Student: The target is a DUF6794 domain-containing protein from Saprospiraceae.

Target sequence: MVRGIIVLLLLFSCKNLWSQATDTALQRKIYNERIQKTRIADVYIPMNTNDAMNELLRLSDSVAREKIKTTKEDTIASKLHFSLGRWMQINWGFDEGSRLSHYYRTKGVTYTDDMIDLLIRSFYRTIVKQPLEEEKLIQKYIDLRKQENIEKKKKAKVVQTITRTKKPHNE

Starting minibinder: MSRREEIEEELREIIEEALEYFDYFLTVIAGFGRYASKEEVIEALIEMMRYFERKLEELLRELEEE

Co-folded model of the target and the binder:
């Protein structure tokens, strides 16, 4: 009886490992298929930033664009985050993967909120007829995330150092 | 400016920001020809309201520290 229970537990553990490997391969297959699609759930997926700007112009009316135009870029990027930003995240498939989010990932922009911020700022620049300067925007997000990672490592190293220096107990 | 006066100003700023966020949300709903499902709109609005709830909770903690 005890041996039978142990064997059953070992078999269950092996099934879980095999299931995890299969799920990863399936997820990679699904992602690779999604990034080839021009439409997902009947929504057109832009291929790059310029294509996304054309689509946002097509989707928006003049009243919305005039209101956006009368605001500052930094203001509009935050004010549209939950509305237009979440719409793009969901419908353009940023979390699950799409040809648009893949385009940004290949350029080093891997955070969904950065993709949203980039697209809203680019849309503002399109409306006010300013150059997109996409590569400068991309570099800013890359540098921001590098700086955040450096600060996280510094905090972890300080904690380790403090722990080591305080650890000499009465030895 | 006193600590209490700073907190009162922060509250006013949060309220004014929230009004602008709601106004822009209405602008998106009215002004974009292809729009998300009603469920997606409601979920996004809930998330926006949770963002402001968190800001208010932080302000309340600052008041309790006073």
């Amino acid at each position: 009886m005890v041996r039978g229970i142990i064997v059953l537990l070992l078999l269950f553990s092996c099934k879980n490992l095999w299931s995890q490997a299969t799920d990863t391969a399936l997820q990679r297959k699904i992602y690779n298929e999604r990034i080839q699609k021009t439409r997902i759930a009947d929504v057109y997926i832009p291929m790059n930033t310029n294509d996304a700007m054309n689509e946002l112009l097509r989707l928006s009316d003049s009243v919305a664009r005039e209101k956006i135009k009368t605001t500052k870029e930094d203001t509009i990027a935050s004010k549209l985050h939950f509305s237009l930003g979440r719409w793009m995240q969901i419908n353009w498939g940023f979390d699950e993967g799409s040809r648009l989010s893949h385009y940004y990932r290949t350029k080093g922009v891997t955070y969904t909120d950065d993709m949203i911020d980039l697209l809203i700022r680019s849309f503002y620049r399109t409306i006010v007829k300013q150059p997109l300067e996409e590569e400068k925007l991309i570099q800013k997000y890359i540098d921001l995330r590098k700086q955040e990672n450096i600060e996280k490592k510094k905090k972890a190293k300080v904690v380790q150092t403090i722990t080591r220096t305080k650890k000499p107990h009465n030895e | 400016m006193s600590r209490r006066e700073e907190i009162e100003e922060e509250l006013r700023e949060i309220i004014e920001e929230a009004l602008e966020y709601f106004d822009y949300f209405l602008t998106v709903i009215a002004g974009f020809g292809r729009y998300a499902s009603k469920e997606e709109v409601i979920e996004a609005l809930i998330e926006m309201m949770r963002y402001f709830e968190r800001k208010l909770e932080e302000l309340l903690r600052e008041l309790e520290e006073e």

Tutor: All the structures and outcomes here are computed predictions about the binding interface, not measurements.

Student: The first candidate makes F25T, R34F and E47F in the binder. F25 rests on target F82 and S83. R34 touches target V43 and L59 and hydrogen-bonds to the backbone of D42, near the like-charged R39. E47 touches target F82 and forms a salt bridge with R86. What happens?

Tutor: It scores below the starting design and has no reliable predicted pose. Losing an aromatic contact and a salt bridge could both hurt, but the mutations cannot be judged separately.

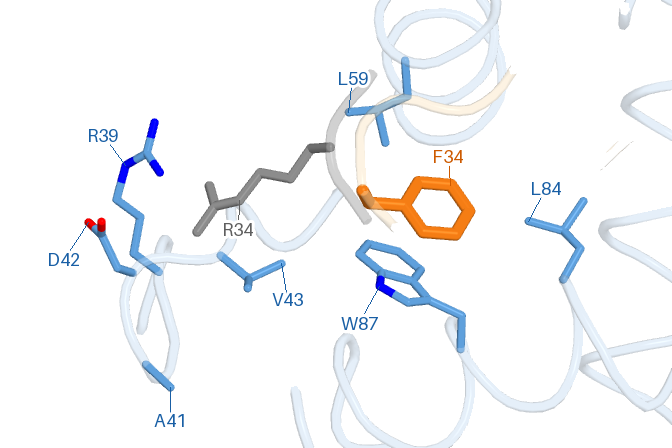
Binder R34F near target R39, D42, V43 and L59, with the old side chain gray, the new one orange and target residues blue. Dashes in these pictures mark polar contacts in a single prediction; the text counts only contacts that most of the models share.

Student: What about R34K, which keeps that loop residue's charge, together with Y51E? Y51, in helix 2, leans on target F82.

Tutor: This also scores below the start, and the binder's placement is uncertain. A charged glutamate is probably a poorer neighbour for F82 than an aromatic ring, though R34K may contribute.

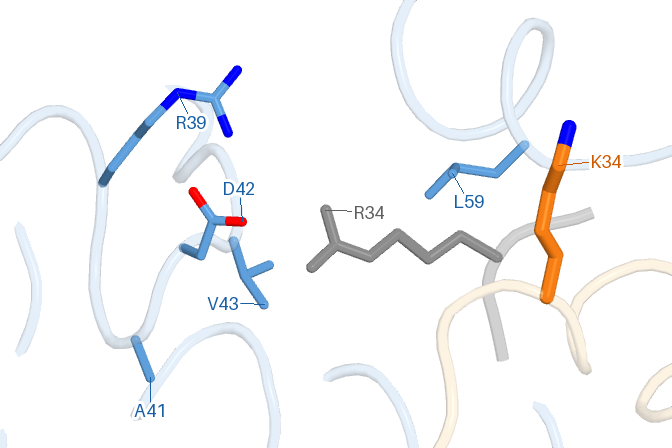
Binder R34K beside target R39, D42, V43 and L59.

Student: And V28T with G33S? V28, in helix 1, sits against target S83 and L84, while G33, in the loop, shares a backbone hydrogen bond with target L59.

Tutor: The pair scores below the start, which remains the working design. No dependable pose emerges. Threonine is about the size of valine, but its hydroxyl may be unwelcome beside the nonpolar L84.

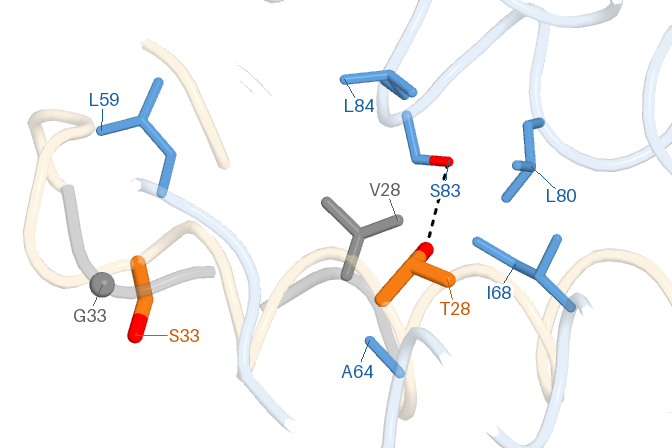
Binder V28T and G33S with target L59, S83 and L84.

Student: Next come A30E and Y35L. A30, late in helix 1, only grazes target D61, and Y35, in the loop, only grazes target W87.

Tutor: This candidate scores above the start and becomes the working design. E30 still hardly reaches D61, but L35 nestles against target L59 and W87, and its backbone hydrogen-bonds to W87. Binder F32 gains target A64 and I68, while binder E40 loses target I90. Leucine plausibly seats the loop better on this hydrophobic patch, although its effect is not isolated.

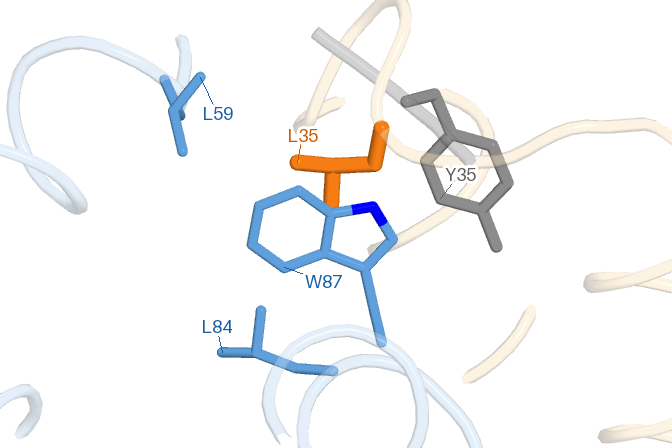
Binder Y35L among target L59, L84 and W87.

Student: What does A44Y do alone? That helix 2 alanine lies just within reach of target F82 and R86.

Tutor: It scores above the working design and is kept. Y44 lies against target R86, W87 and I90, and binder V28 gains target L80. The ring seems to cover surface that alanine leaves open, outweighing the loss of binder F25's contact with target F82 and binder E40's hydrogen bond to target N91.

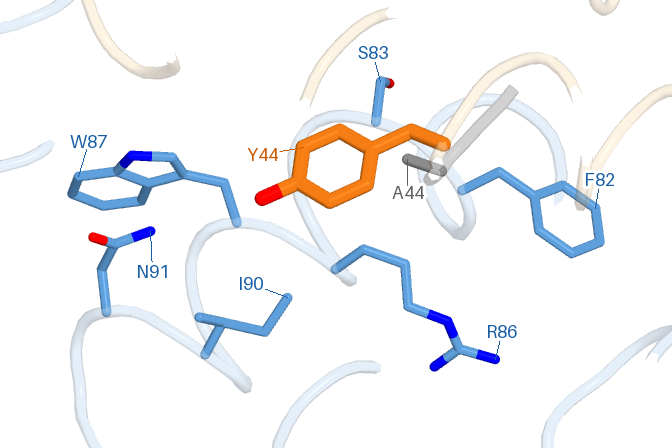
Binder A44Y facing target R86, W87 and I90.

Student: How about Y24G? This helix 1 tyrosine touches target K67, T71, I76, K79 and L80.

Tutor: That scores below the working design. G24 only skims target K79, L80 and S83. Binder D23 gains a salt bridge to K79 and binder F25 regains target F82, but these apparently fail to make up for the ring's broad contact.

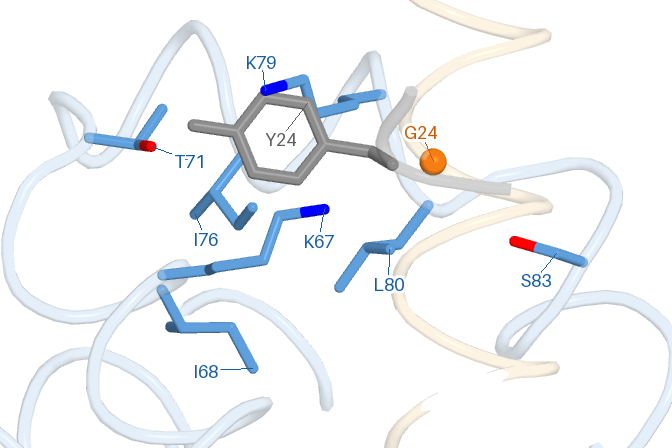
Binder Y24G with target K67, T71, I76, K79 and L80.

Student: Then R50Y and F52T, both in helix 2. Neither old residue has a lasting contact with the target.

Tutor: They score far below the working design. Neither new residue engages the target, and the small shifts elsewhere do not explain the drop. Replacing a large hydrophobic residue with threonine might disturb the binder's own fold.

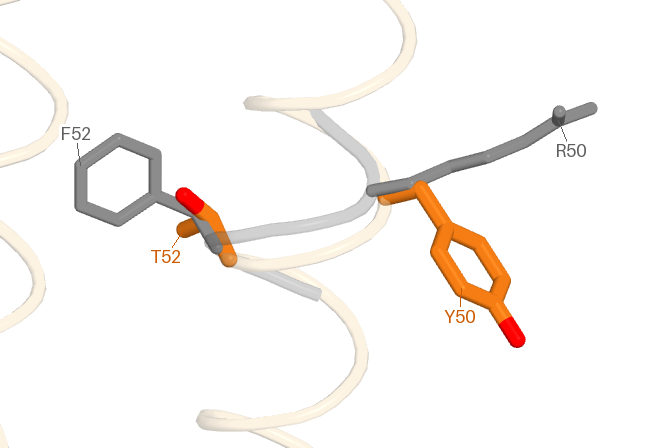
Binder R50Y and F52T, with the old binder laid onto the new pose.

Student: Another candidate combines Y21V, G31W, Y44F and R54H. In helix 1, Y21 touches target S78, K79 and F82, and G31 makes a backbone hydrogen bond with target D61. Y44 covers target R86, W87 and I90, while R54 has no regular partner.

Tutor: This one scores far below the working design, with no trustworthy pose. Tryptophan may be too bulky where the two backbones meet, but any of the four mutations could contribute.

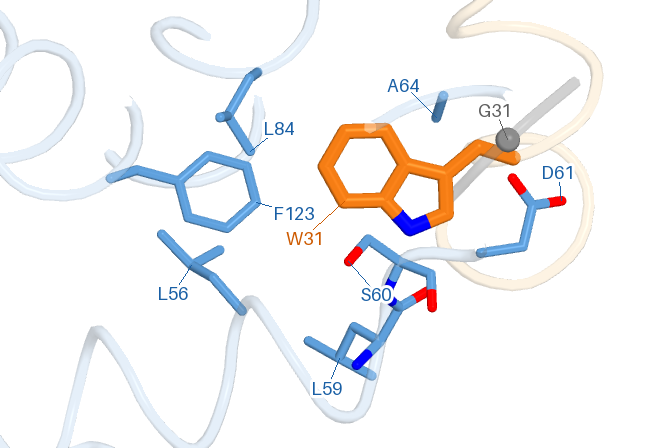
Binder G31W near target L59, S60, D61 and A64.

Student: Suppose Y24G returns with E20D and Y21M. E20, in helix 1, forms a salt bridge with target K79, and both tyrosines still have the contacts already described.

Tutor: Together they score above the working design, and all three carry forward. D20 touches K79 without the salt bridge, M21 touches target S78 and F82, and G24 again makes little contact. Binder D23 now lies against K79 as well as pairing with its charge. Since Y24G alone scores lower, its neighbours evidently matter. Perhaps trimming them too lets the helix settle more comfortably.

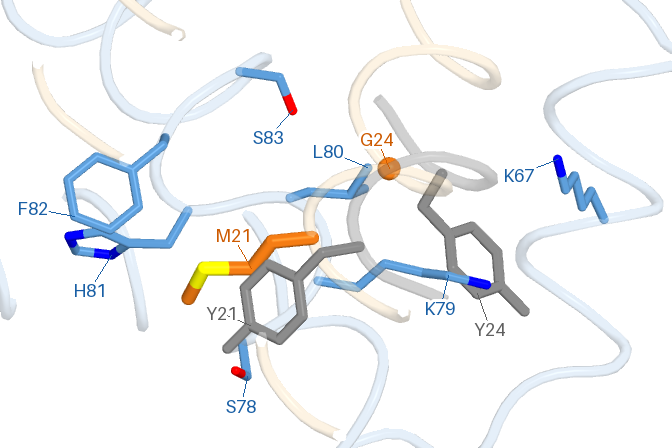
Binder Y24G and Y21M along target S78, K79, L80 and F82.

Student: And E17D? E17, in helix 1, just brushes target S78.

Tutor: It scores about level with the working design and is not adopted. The shorter aspartate has no persistent target contact, suggesting that the light touch on S78 matters little.

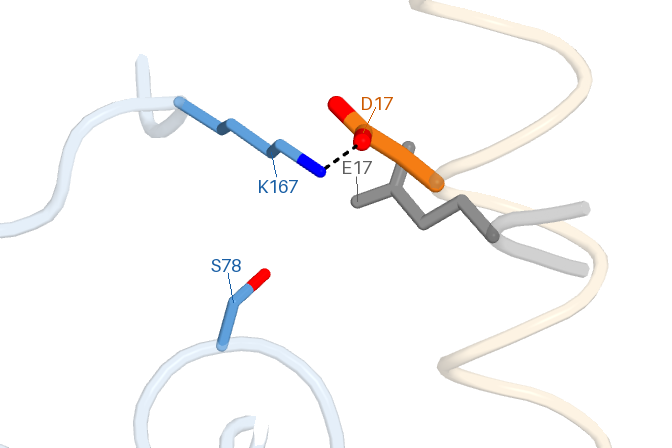
Binder E17D with target S78 and K167.

Student: Now M21F, T27Y, L35F and E53K. M21 touches target S78 and F82. T27, in helix 1, touches target A64 and hydrogen-bonds to K67. L35 sits on target L59 and W87, and E53 is off the interface.

Tutor: The combination scores far below the working design, and its pose cannot be assigned with confidence. Three larger aromatic side chains may crowd the interface, though no single culprit can be named.

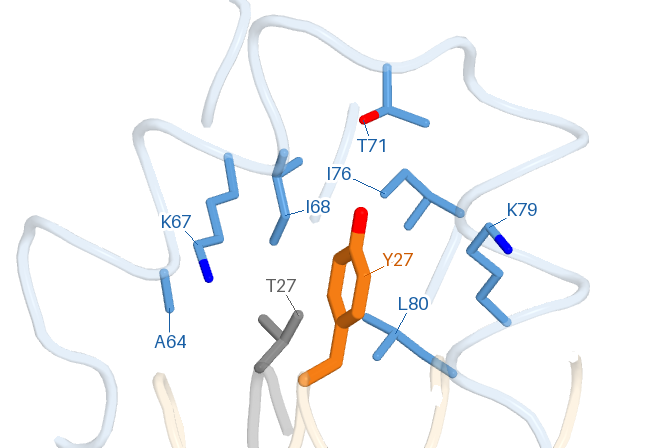
Binder T27Y near target A64, K67 and I68.

Student: What about F32Y alone? This loop phenylalanine is surrounded by target L59, S60, A64, I68, L84 and F123.

Tutor: With just that added hydroxyl, the candidate scores far below the working design. Y32 loses I68 and F123 while keeping the other contacts. The pocket is largely hydrophobic, so it probably cannot accommodate a polar group at the tip of the ring.

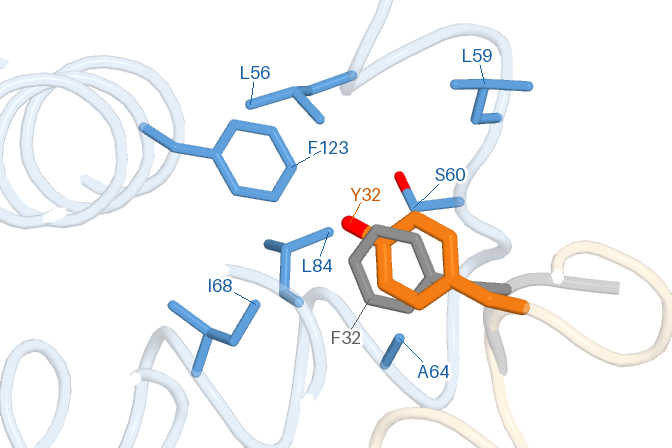
Binder F32Y among target L59, A64, I68, L84 and F123.

Student: Consider E17N, T27L, G33P and M48G. E17 brushes target S78, and G33 now only brushes target L59. T27 has its contacts with target A64 and K67, and M48, in helix 2, rests on target F82.

Tutor: This set scores above the working design and replaces it. L27 gives up the hydrogen bond but touches target A64, K67 and I68. N17, P33 and G48 make only glancing contacts. Binder D20 gains a hydrogen bond to target S78, target L84 meets binder L35 instead of V28, and binder E47 loses some packing. Leucine may suit the nonpolar patch at A64 and I68, and proline may stiffen the loop, but the credit cannot be divided.

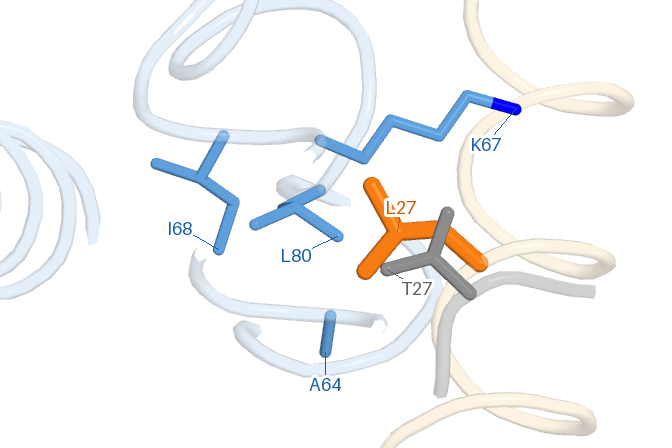
Binder T27L beside target A64, K67 and I68.

Student: What of E16R in helix 1 with V41L in helix 2? Neither old residue consistently touches the target.

Tutor: The score is essentially unchanged, so the working design stands. Both new residues stay off the interface, which may be why, and binder L35's lost contact with target L59 has no evident cost.

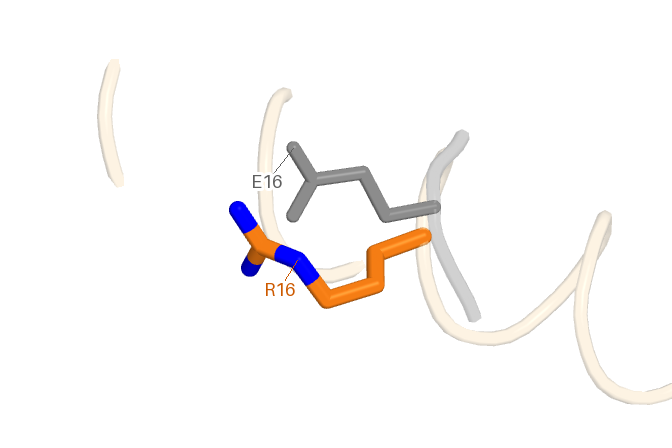
Binder E16R, with no target residue near enough to draw.

Student: Next are E9R, V28A, L35H and Y44Q. E9, in helix 1, has no target partner. V28 touches target S83, L35 touches target L59, L84 and W87, and Y44 touches target R86, W87 and I90.

Tutor: The candidate scores below the working design. The pose shifts: A28 hardly reaches S83, H35 keeps only L59, and Q44 loses I90. Binder G31 also loses its backbone hydrogen bond to target D61. Smaller or more polar side chains probably cover this surface less well, despite some new contacts from binder F32 and P33.

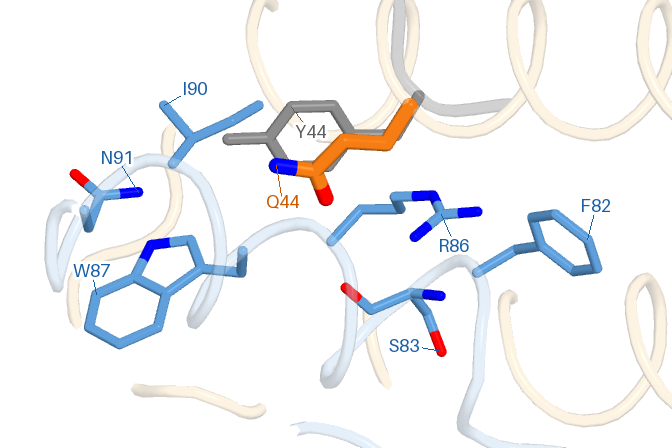
Binder Y44Q facing target R86, W87 and I90.

Student: And K38L, L45F and R61E? All three sit in helix 2 without sustained target contact.

Tutor: They score on a par with the working design and are left out. The replacements also stay clear of the target. Binder R34 nears the like-charged target R58 and binder L35 loses target L59, with little apparent net effect.

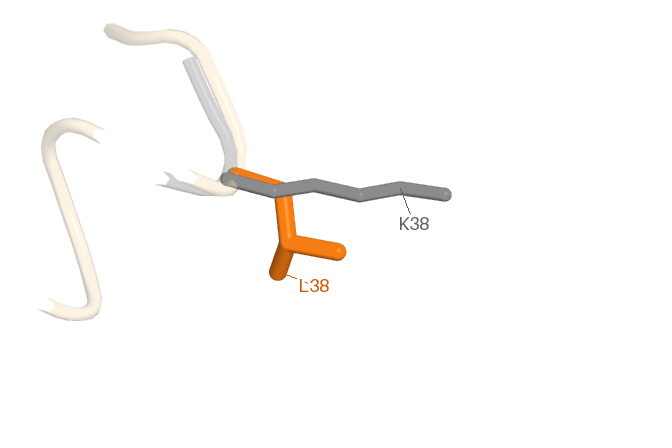
Binder K38L, with no target residue in drawing range.

Student: What if E16R, away from the interface, comes without V41L?

Tutor: Alone, it scores below the working design. R16 still has no target partner, but binder D20 loses target S78 and binder M21 loses target F82, while binder V28 and P33 gain contacts. The charge reversal may nudge helix 1 indirectly. The contacts do not show why adding V41L evens the score.

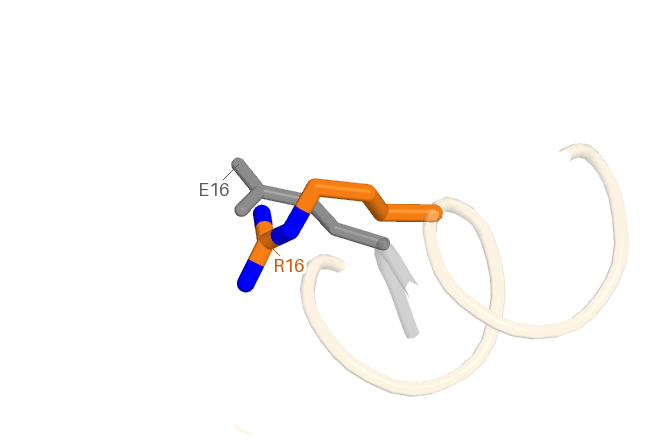
Binder E16R, shown without any nearby target residue.

Student: How do E13F and G48I fare? E13, in helix 1, is clear of the target, and G48 grazes target F82.

Tutor: They score far below the working design. F13 finds no partner, and I48 still only grazes F82. Binder D20, L27 and F32 lose packing against target S78, K67 and A64 respectively, though binder V28 and P33 gain some. The added bulk may alter how the helices sit, but the mutated residues' own contacts do not explain the drop.

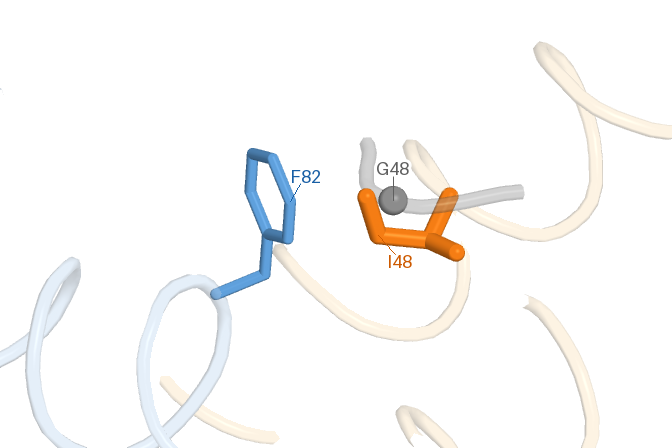
Binder G48I beside target F82.

Student: Which design is best overall?

Tutor: The one carrying E17N, E20D, Y21M, Y24G, T27L, A30E, G33P, Y35L, A44Y and M48G. It scores far above the start, and its interface is predicted with confidence.

Its sequence: MSRREEIEEELREIIENALDMFDGFLLVIEGFPRLASKEEVIEYLIEGMRYFERKLEELLRELEEE

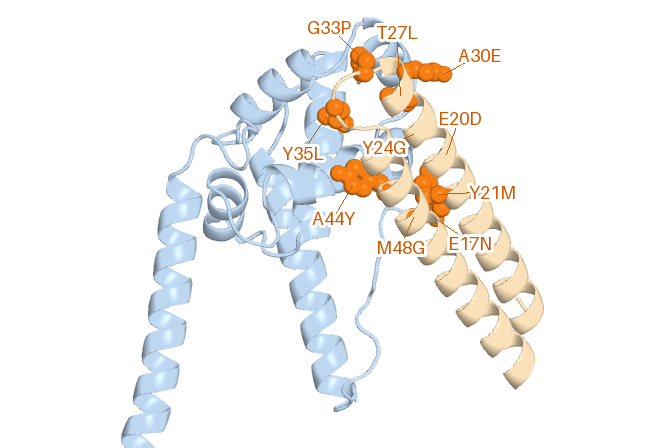
The whole final complex, with the target pale blue, the binder pale orange and side chains that differ from the start as orange spheres.

Student: So what does this target want from a binder?

Tutor: The predictions favor a hydrophobic loop, with phenylalanine at binder position 32 against target L59, A64, L84 and F123, and leucine at 35 against target L59, L84 and W87. They also favor tyrosine at 44, across target R86, W87 and I90. Single mutations support the choices at 32 and 44, whereas the case for 35 rests on combinations.

Around these, the best model has glycine at 31 for a backbone hydrogen bond to target D61, leucine at 27 by target A64 and I68, and valine at 28 on target S83. Binder M21, F25, Y51 and F52 surround target F82 with nonpolar and aromatic surface. The binder's acidic D20, D23 and E47 pair with target S78, K79 and R86 respectively.

The predictions disfavor a hydroxyl on the ring at 32, and removing Y24 with no accompanying change. Less certainly, they disfavor bulky aromatics at 27 and 31, and small or polar replacements at 25, 28, 35, 44, 51 and 52. Even positions away from the target, such as 16, cannot be assumed free to change.